The target is a beta family protein from Gammaproteobacteria.

Target sequence: MSQHQYYPQLKWKPAEYESLMLLDQTTLSGFTPIITIPDIDWDYENECYKKSLSSYLSDFGINLAASWKANRPVLLDVKYLDKHGSSRHHPLDMCIQDARVNGKEIIPVVSPAYSQTIYMLFNAT

Starting binder: QLPFDFSEEKEPIIIEVFDEEDNLIKEIEGVFFKSKDYTILYIEDWDDEISANLNINKVKKKLN

Computed backbone of the complex, before any changes:
């Protein structure tokens, strides 16, 4: 049994996150995923995004709870969604709250390129 | 600029990036910032290239 904790990158797409449900407890104990949520697809014909932010993220917490069976937090990077957020409706906050309602904890991954809105979420408390 | 609380505990880490053949190709520094309400992982050089072929290993810590 490895004492190492691996942090593999995982894109938040059904083919990838549904694979987590197949892992046995020994394998599951050995890693923590860094989940990256892809950007919402752009509709070139209609010159808009194909989904609203709320619609795009509506099942995040339910799908996380169904696929990640461990009790420890997952790491989450929403850098591609940051541009869709505001101080009242930021995608990171939406994911954190939805995960918590479903019994799962999130450790956000942040970097200097993120907008000031994301930092306001953490400094306001 | 400093995005997070200066008085809270921080835990520097080394993230090791491996290719498909398990060769170490680079090391990246990150920091866990811990507070009462949450923990945040800060990575200064995070990008999409890293995300494509990663197994990140928290084996080494950088002590201050």

Every structure, and every statement here about how well a design binds, comes from computation, not from experiment.

What happens when the binder's leucine 41 is changed to tyrosine and its neighbour, tyrosine 42, to methionine? Both sit on a strand running along the target. Leu41 pairs through its backbone with the target's Pro108 and Val110 and rests its side chain on Val109, while Tyr42 covers Val110, Ser111 and Pro112. The mutant is expected to be a much weaker binder, and the template stays as it was. The model finds no placement it can trust, so the new contacts can't be read. One possible reason is that bulky tyrosine fits poorly where leucine sat.

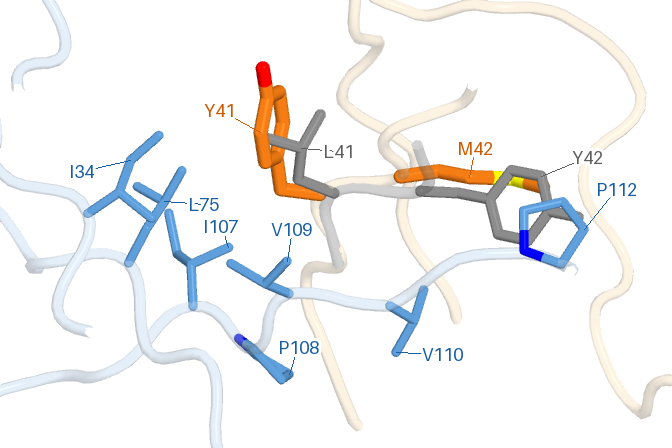
The substitutions leucine 41 to tyrosine and tyrosine 42 to methionine, with old side chains in gray, new ones in orange and target residues, including Val109, Val110 and Pro112, in blue. Each close-up shows one of several predicted models, with close polar atoms joined by dashes; the text counts only contacts that most of the models share.

Can position 41 take a longer, more flexible side chain? This mutant combines leucine 41 to methionine with aspartate 37 to serine. Asp37 lies in a loop, where its backbone hydrogen-bonds to the target's Arg100. The modelled interface deteriorates, and the template is kept. Met41 holds the strand pairing and reaches both Leu75 and Val109, but Ser37 has no lasting contact and the whole pose shifts. The lost loop contact may matter, though the two substitutions can't be separated.

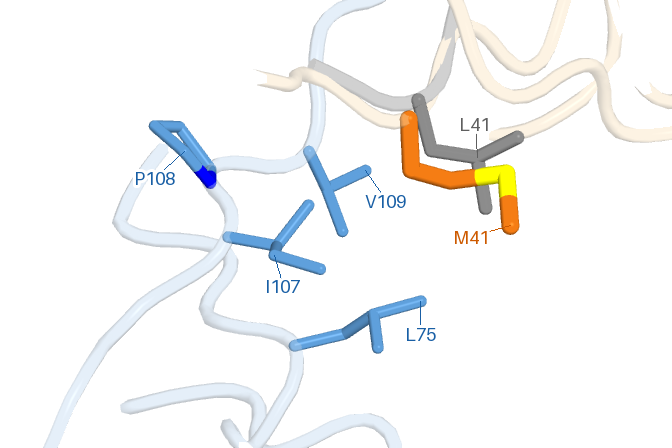
The substitution leucine 41 to methionine beside the target's Leu75, Pro108 and Val109.

What if methionine 41 is paired instead with aspartate 48 to isoleucine? Asp48, on the binder's helix, forms a salt bridge with the target's Lys79 and a hydrogen bond to Tyr80. This mutant comes out behind in the prediction, so the template doesn't change. Its placement is too uncertain for contacts to be read. Isoleucine can't replace aspartate's charge opposite Lys79, which may contribute, but methionine 41 is present here too.

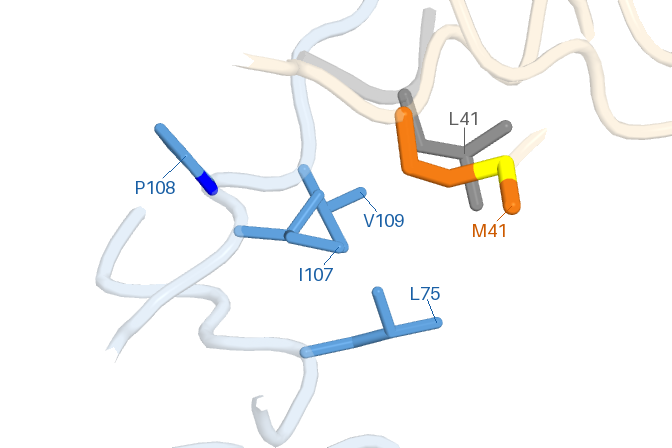
The substitution leucine 41 to methionine, drawn with the target's Ile107, Pro108 and Val109.

Could the helix reach further with serine 51 to arginine, alongside lysine 58 to valine on the last strand? Ser51 only grazes the target's Gln9, and Lys58 only brushes Gln5 and Tyr7. The mutant is expected to be a stronger binder, and both substitutions enter the template. Arg51 forms a salt bridge with Asp77 and lies against Lys79 and Tyr80, while Val58 rests on Tyr6. Asp48 loses its salt bridge with Lys79 in the process. The likely benefit is arginine's positive charge meeting Asp77's negative one, although Val58 may share the credit.

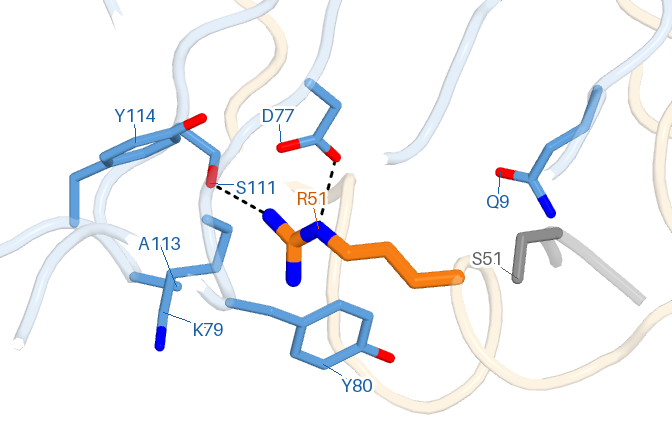
The substitution serine 51 to arginine near the target's Asp77, Lys79 and Tyr80.

Does tyrosine 42 need its ring? Here it becomes leucine, while leucine 54, a loop residue that only grazes the target's Lys11, becomes phenylalanine. The calculation sees no clear difference, so neither substitution is carried forward. Leu42 still covers Val110 and Pro112 but no longer Ser111, and Phe54 merely brushes Gln9. Leucine is oily enough to keep much of the contact, which may be why little changes.

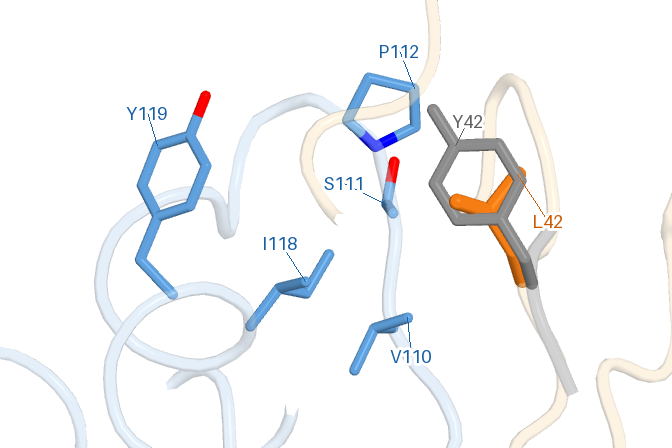
The substitution tyrosine 42 to leucine, with the target's Val110, Ser111, Pro112 and Tyr119.

What do tryptophan 46 to threonine and arginine 51 to glutamate do together? Trp46 lies on the target's Ile34 and Val109 and hydrogen-bonds to Asp77, and its backbone bonds to Ser111. Arg51 holds the salt bridge with Asp77. The pair is strongly disfavored by the calculation, and the template stands. No reliable pose emerges. Glutamate probably brings a negative charge towards Asp77, which is negative as well, but losing the large tryptophan could hurt just as much.

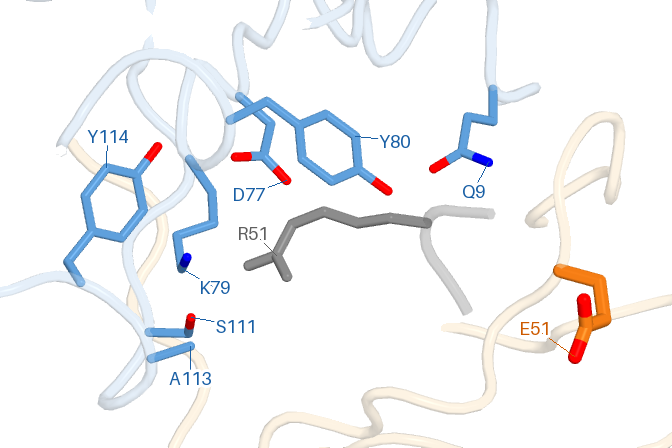
The substitution arginine 51 to glutamate, with the mutant laid onto the earlier design's pose near the target's Asp77, Lys79 and Tyr80.

How does the interface respond to phenylalanine 32 to serine, glutamate 44 to isoleucine and leucine 54 to methionine? Phe32 presses on the target's Ile107, Glu44 lies against Pro112, and Leu54 just grazes Lys11. This triple mutant is computed to be unfavorable, and the template is retained. Ser32 has no lasting contact, Ile44 hardly meets Pro112, and Met54 only skims Gln9. Small, polar serine can't fill phenylalanine's place against Ile107, a plausible reason, though the trial doesn't isolate it.

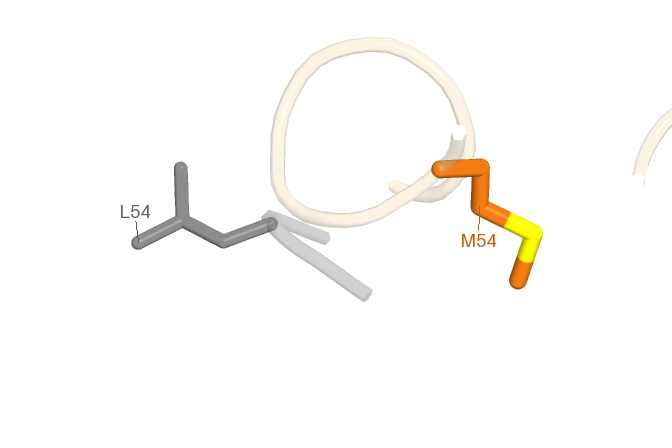
The substitution leucine 54 to methionine, with the old binder laid onto the new pose and no target residue close enough to be drawn.

Would a slightly smaller side chain do at position 40? Isoleucine 40, which touches the target's Val110 and Phe122, becomes valine, and leucine 2, which touches nothing, becomes tyrosine. The mutant is predicted to bind about as well as the template, which therefore doesn't change. Val40 keeps both contacts and adds Pro108, while Tyr2 still touches nothing. Isoleucine and valine are both compact and oily, so a small effect is unsurprising.

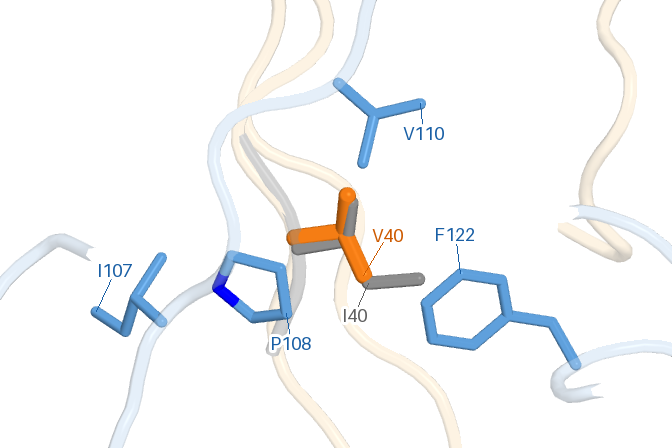
The substitution isoleucine 40 to valine, next to the target's Pro108, Val110 and Phe122.

What follows from phenylalanine 4 to leucine, tyrosine 42 to phenylalanine and isoleucine 56 to glutamate? Phe4 touches the target's Val110, Tyr119 and Phe122. Tyr42 covers Val110, Ser111 and Pro112, and Ile56 only grazes Gln9. The modelled interface deteriorates badly, and the template is unchanged. Leu4 keeps only Tyr119, Phe42 keeps all of tyrosine's contacts, and Glu56 lands on Leu23 as the pose shifts. Leucine lacks the ring that phenylalanine 4 offers the target's aromatic residues, which may explain part of the loss.

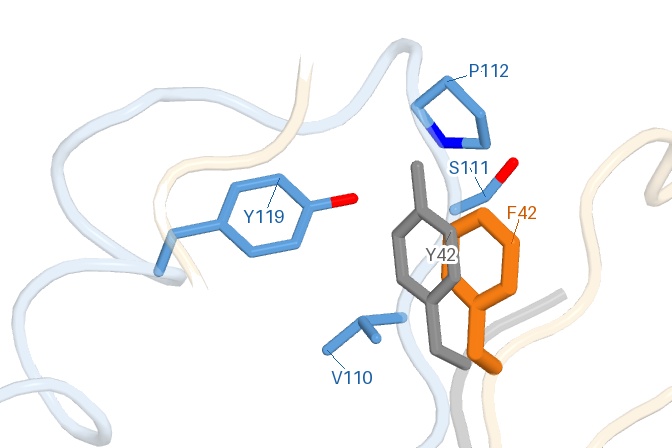
The substitution tyrosine 42 to phenylalanine over the target's Val110, Ser111 and Pro112.

Do phenylalanine 6 to tyrosine and leucine 54 to phenylalanine matter at the edges? Phe6 barely meets the target's Phe122, and Leu54 barely meets Lys11. The prediction is essentially level, so the template stays. Tyr6 now grazes Asn123, and the backbone of Phe54 hydrogen-bonds to Gln9, but Ile40 loses its contact with Val110. Both side chains remain marginal, which fits the flat result.

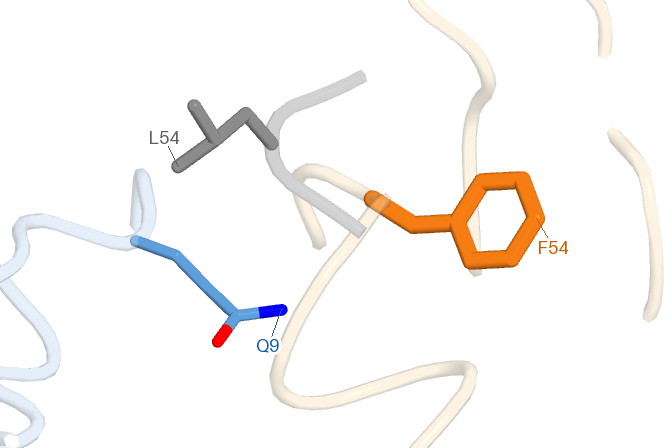
The substitution leucine 54 to phenylalanine near the target's Gln9, with the old binder laid onto the new pose.

How much do the side chains of the helix end and last strand count? Isoleucine 50 becomes leucine, asparagine 57 glycine and valine 58 lysine. Ile50 bonds to the target's Gln9 through its backbone, Asn57 lies on Pro8 and Gln9, and Val58 on Tyr6. The computed ranking hardly moves, and nothing is adopted. Gly57 pairs with Tyr7 through its backbone, Lys58 covers His4 and Tyr6, and Leu50 only grazes Gln9. The new strand pairing may offset the side-chain contact lost at 57.

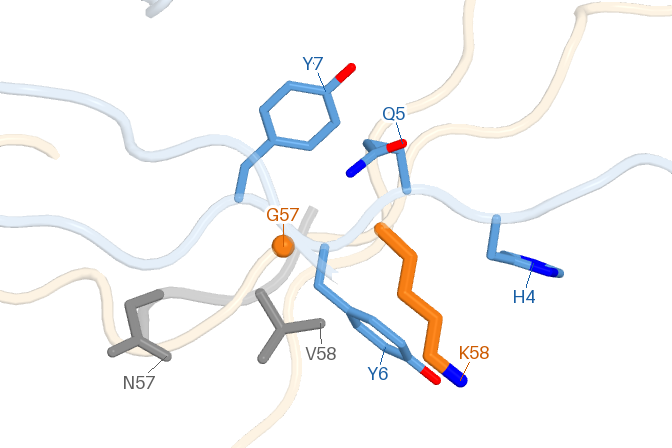
The substitutions asparagine 57 to glycine and valine 58 to lysine near the target's His4, Tyr6 and Tyr7, with the old binder laid onto the new pose.

What if position 57 becomes oily instead, with asparagine 57 to leucine beside isoleucine 40 to valine? Asn57 starts on the target's Pro8 and Gln9, and Ile40 on Val110 and Phe122. The mutant comes out ahead in the prediction, and both substitutions join the template. Leu57 pairs with Tyr7 and also lays its side chain on it, while Val40 again adds Pro108. Valine 40 made no clear difference in its earlier pairing, so leucine's oily contact with Tyr7 may be the larger part, though this isn't isolated.

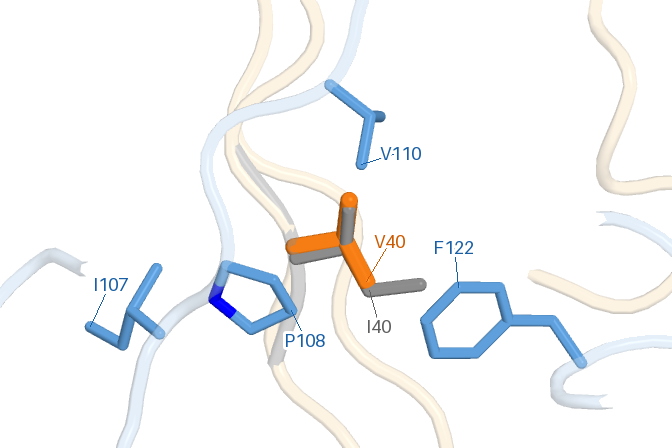
The substitution isoleucine 40 to valine, drawn with the target's Ile107, Pro108 and Val110.

Can the same strand use an aromatic residue? Isoleucine 56, which lies on the target's Tyr6 and Pro8, becomes tyrosine. Lysine 60, on His4, becomes arginine, and serine 35, which touches nothing, becomes asparagine. The modelled interface improves, and all three carry forward. Tyr56 and Arg60 meet the same residues as before, and Asn35 still touches nothing, so the contact list doesn't explain the gain. Tyrosine's larger, aromatic surface against Tyr6 and Pro8 is one possible source.

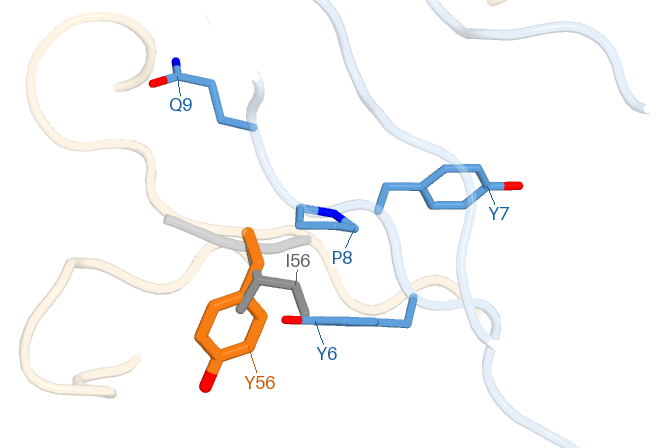
The substitution isoleucine 56 to tyrosine against the target's Tyr6 and Pro8.

How sensitive is the end of that strand to valine 58 to lysine and valine 59 to isoleucine? Val58 touches the target's His4. Val59 pairs with Gln5 through its backbone and rests on Tyr7. The mutant is computed to be neither clearly better nor worse, and the template is kept. Ile59 stays on Tyr7 but no longer shows the pairing, Lys58 merely grazes Gln5, and Leu57 gains Ile34. Valine and isoleucine are so alike that a small effect makes sense.

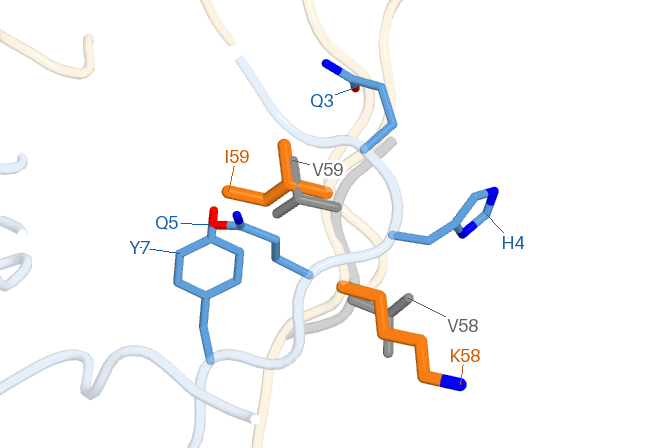
The substitutions valine 58 to lysine and valine 59 to isoleucine near the target's His4, Gln5 and Tyr7.

What do three smaller or more polar choices do: phenylalanine 4 to valine, tyrosine 42 to isoleucine and leucine 54 to glutamate? Phe4 meets the target's Val110 and Phe122, Tyr42 meets Val110, Ser111 and Pro112, and Leu54 now rests on Gln9. The mutant is expected to be a far weaker binder, leaving the template in place. Val4 keeps only Phe122, Ile42 only Val110, and Glu54 nothing. The likeliest reason is the loss of two aromatic side chains from an oily patch, but the shares are unknown.

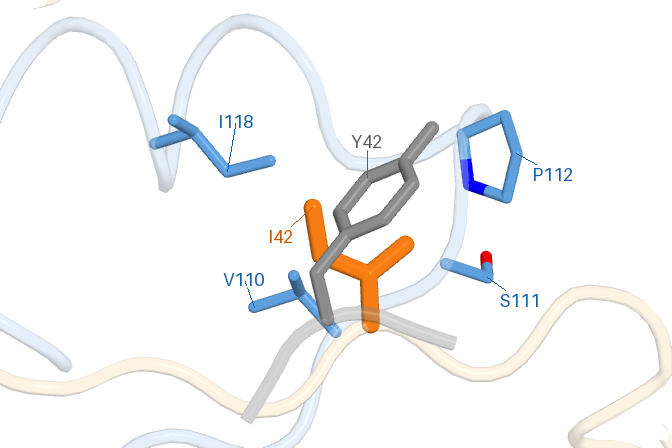
The substitution tyrosine 42 to isoleucine beside the target's Val110, Ser111 and Pro112.

Can the first loop do more, with phenylalanine 6 to proline and glutamate 8 to phenylalanine? Neither old residue touches the target. The mutant is favored by the calculation, and both substitutions enter the template. Phe8 now lies on Phe122, Tyr42 gains Tyr119, and Tyr38 gains Leu121. Pro6 still touches nothing. Trading a charged side chain for an aromatic one beside Phe122 probably helps, though proline's influence on the loop can't be excluded.

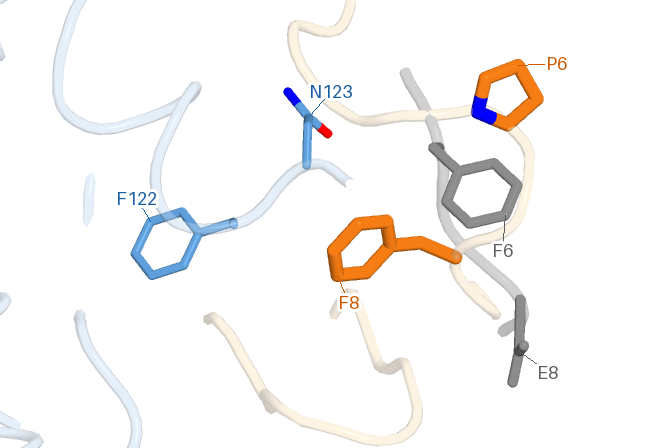
The substitutions phenylalanine 6 to proline and glutamate 8 to phenylalanine near the target's Phe122 and Asn123, with the old binder laid onto the new pose.

Is arginine's charge needed at position 51? Here arginine 51 becomes asparagine and phenylalanine 4 methionine. Arg51 bridges to the target's Asp77 and covers Lys79 and Tyr80, and Phe4 touches Tyr119 and Phe122. The mutant is predicted to be a weaker binder, and the template remains. Asn51 touches only Lys79, and Met4 only Phe122. Uncharged asparagine can't form the salt bridge, a likely cost, with methionine 4 a possible second one.

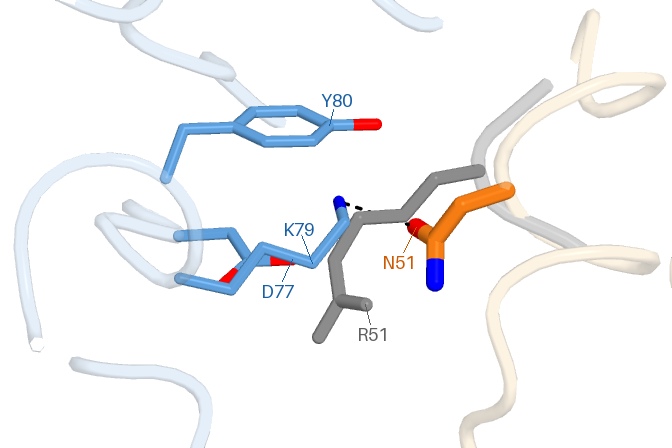
The substitution arginine 51 to asparagine near the target's Asp77, Lys79 and Tyr80.

What do phenylalanine 8 to arginine and aspartate 37 to tryptophan change? Phe8 lies on the target's Phe122, and the backbone of Asp37 bonds to Arg100. The calculation puts this mutant far behind, and the template stands. Arg8 still touches Phe122, and Trp37 keeps its backbone bond, so the direct contacts don't account for the size of the drop. Elsewhere, Asp5 loses its bond to Asn123 and Tyr42 its contact with Tyr119. A charged side chain may simply suit oily Phe122 less well.

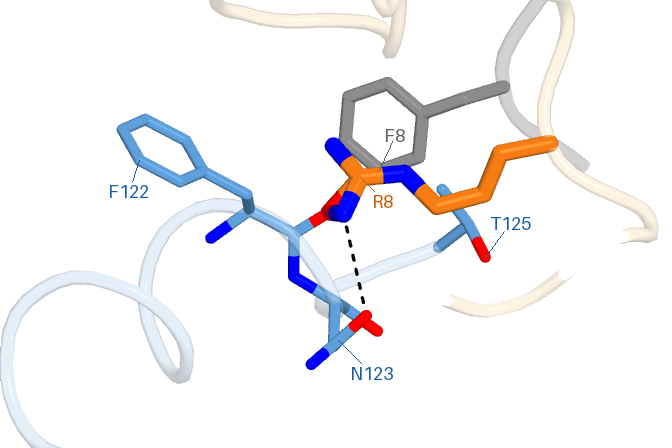
The substitution phenylalanine 8 to arginine beside the target's Phe122 and Asn123.

The best design overall is therefore the mutant that brought in proline 6 and phenylalanine 8, on top of the earlier accepted substitutions. It is predicted to bind far more strongly than the starting design.

Final binder: QLPFDPSFEKEPIIIEVFDEEDNLIKEIEGVFFKNKDYTVLYIEDWDDEIRANLNYLVVRKKLN

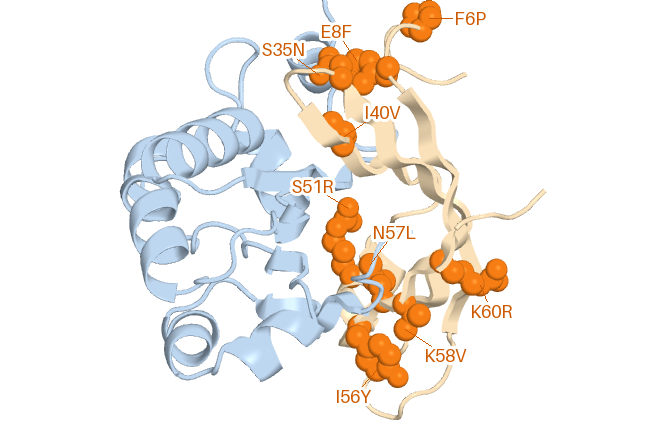
The whole final complex, with the target in pale blue, the binder in pale orange and the side chains that differ from the start as orange spheres.

What does this target want from a binder? The predictions favor two strands that pair with it through their backbones: residues 41 and 43 along the target's Pro108 and Val110, and residues 55, 57 and 59 along Gln5, Tyr7 and Gln9.

Around that frame, the patch formed by Val110, Tyr119 and Phe122 favors oily and aromatic side chains. Phenylalanine is the best choice tried at position 4, where leucine, valine and methionine all appear in losing mutants. Phenylalanine also looks good at 8, and valine or isoleucine at 40. Leucine is the safest choice at 41. At 42, tyrosine is a sound default and leucine seems tolerable, while phenylalanine, methionine and isoleucine appear only in mutants that fall far behind. On the last strand, leucine at 57 and tyrosine at 56 accompany gains, whereas 58 and 59 look forgiving.

Position 51 wants a positive charge to meet Asp77: arginine arrives with a gain, and both glutamate and asparagine with losses. Tryptophan 46, phenylalanine 32 and aspartate 37 are also best kept, on thinner evidence. What to avoid is negative charge facing Asp77, and small or charged side chains where the target is oily. Most of these substitutions were tested in company, so each is a preference to test further, not a settled rule.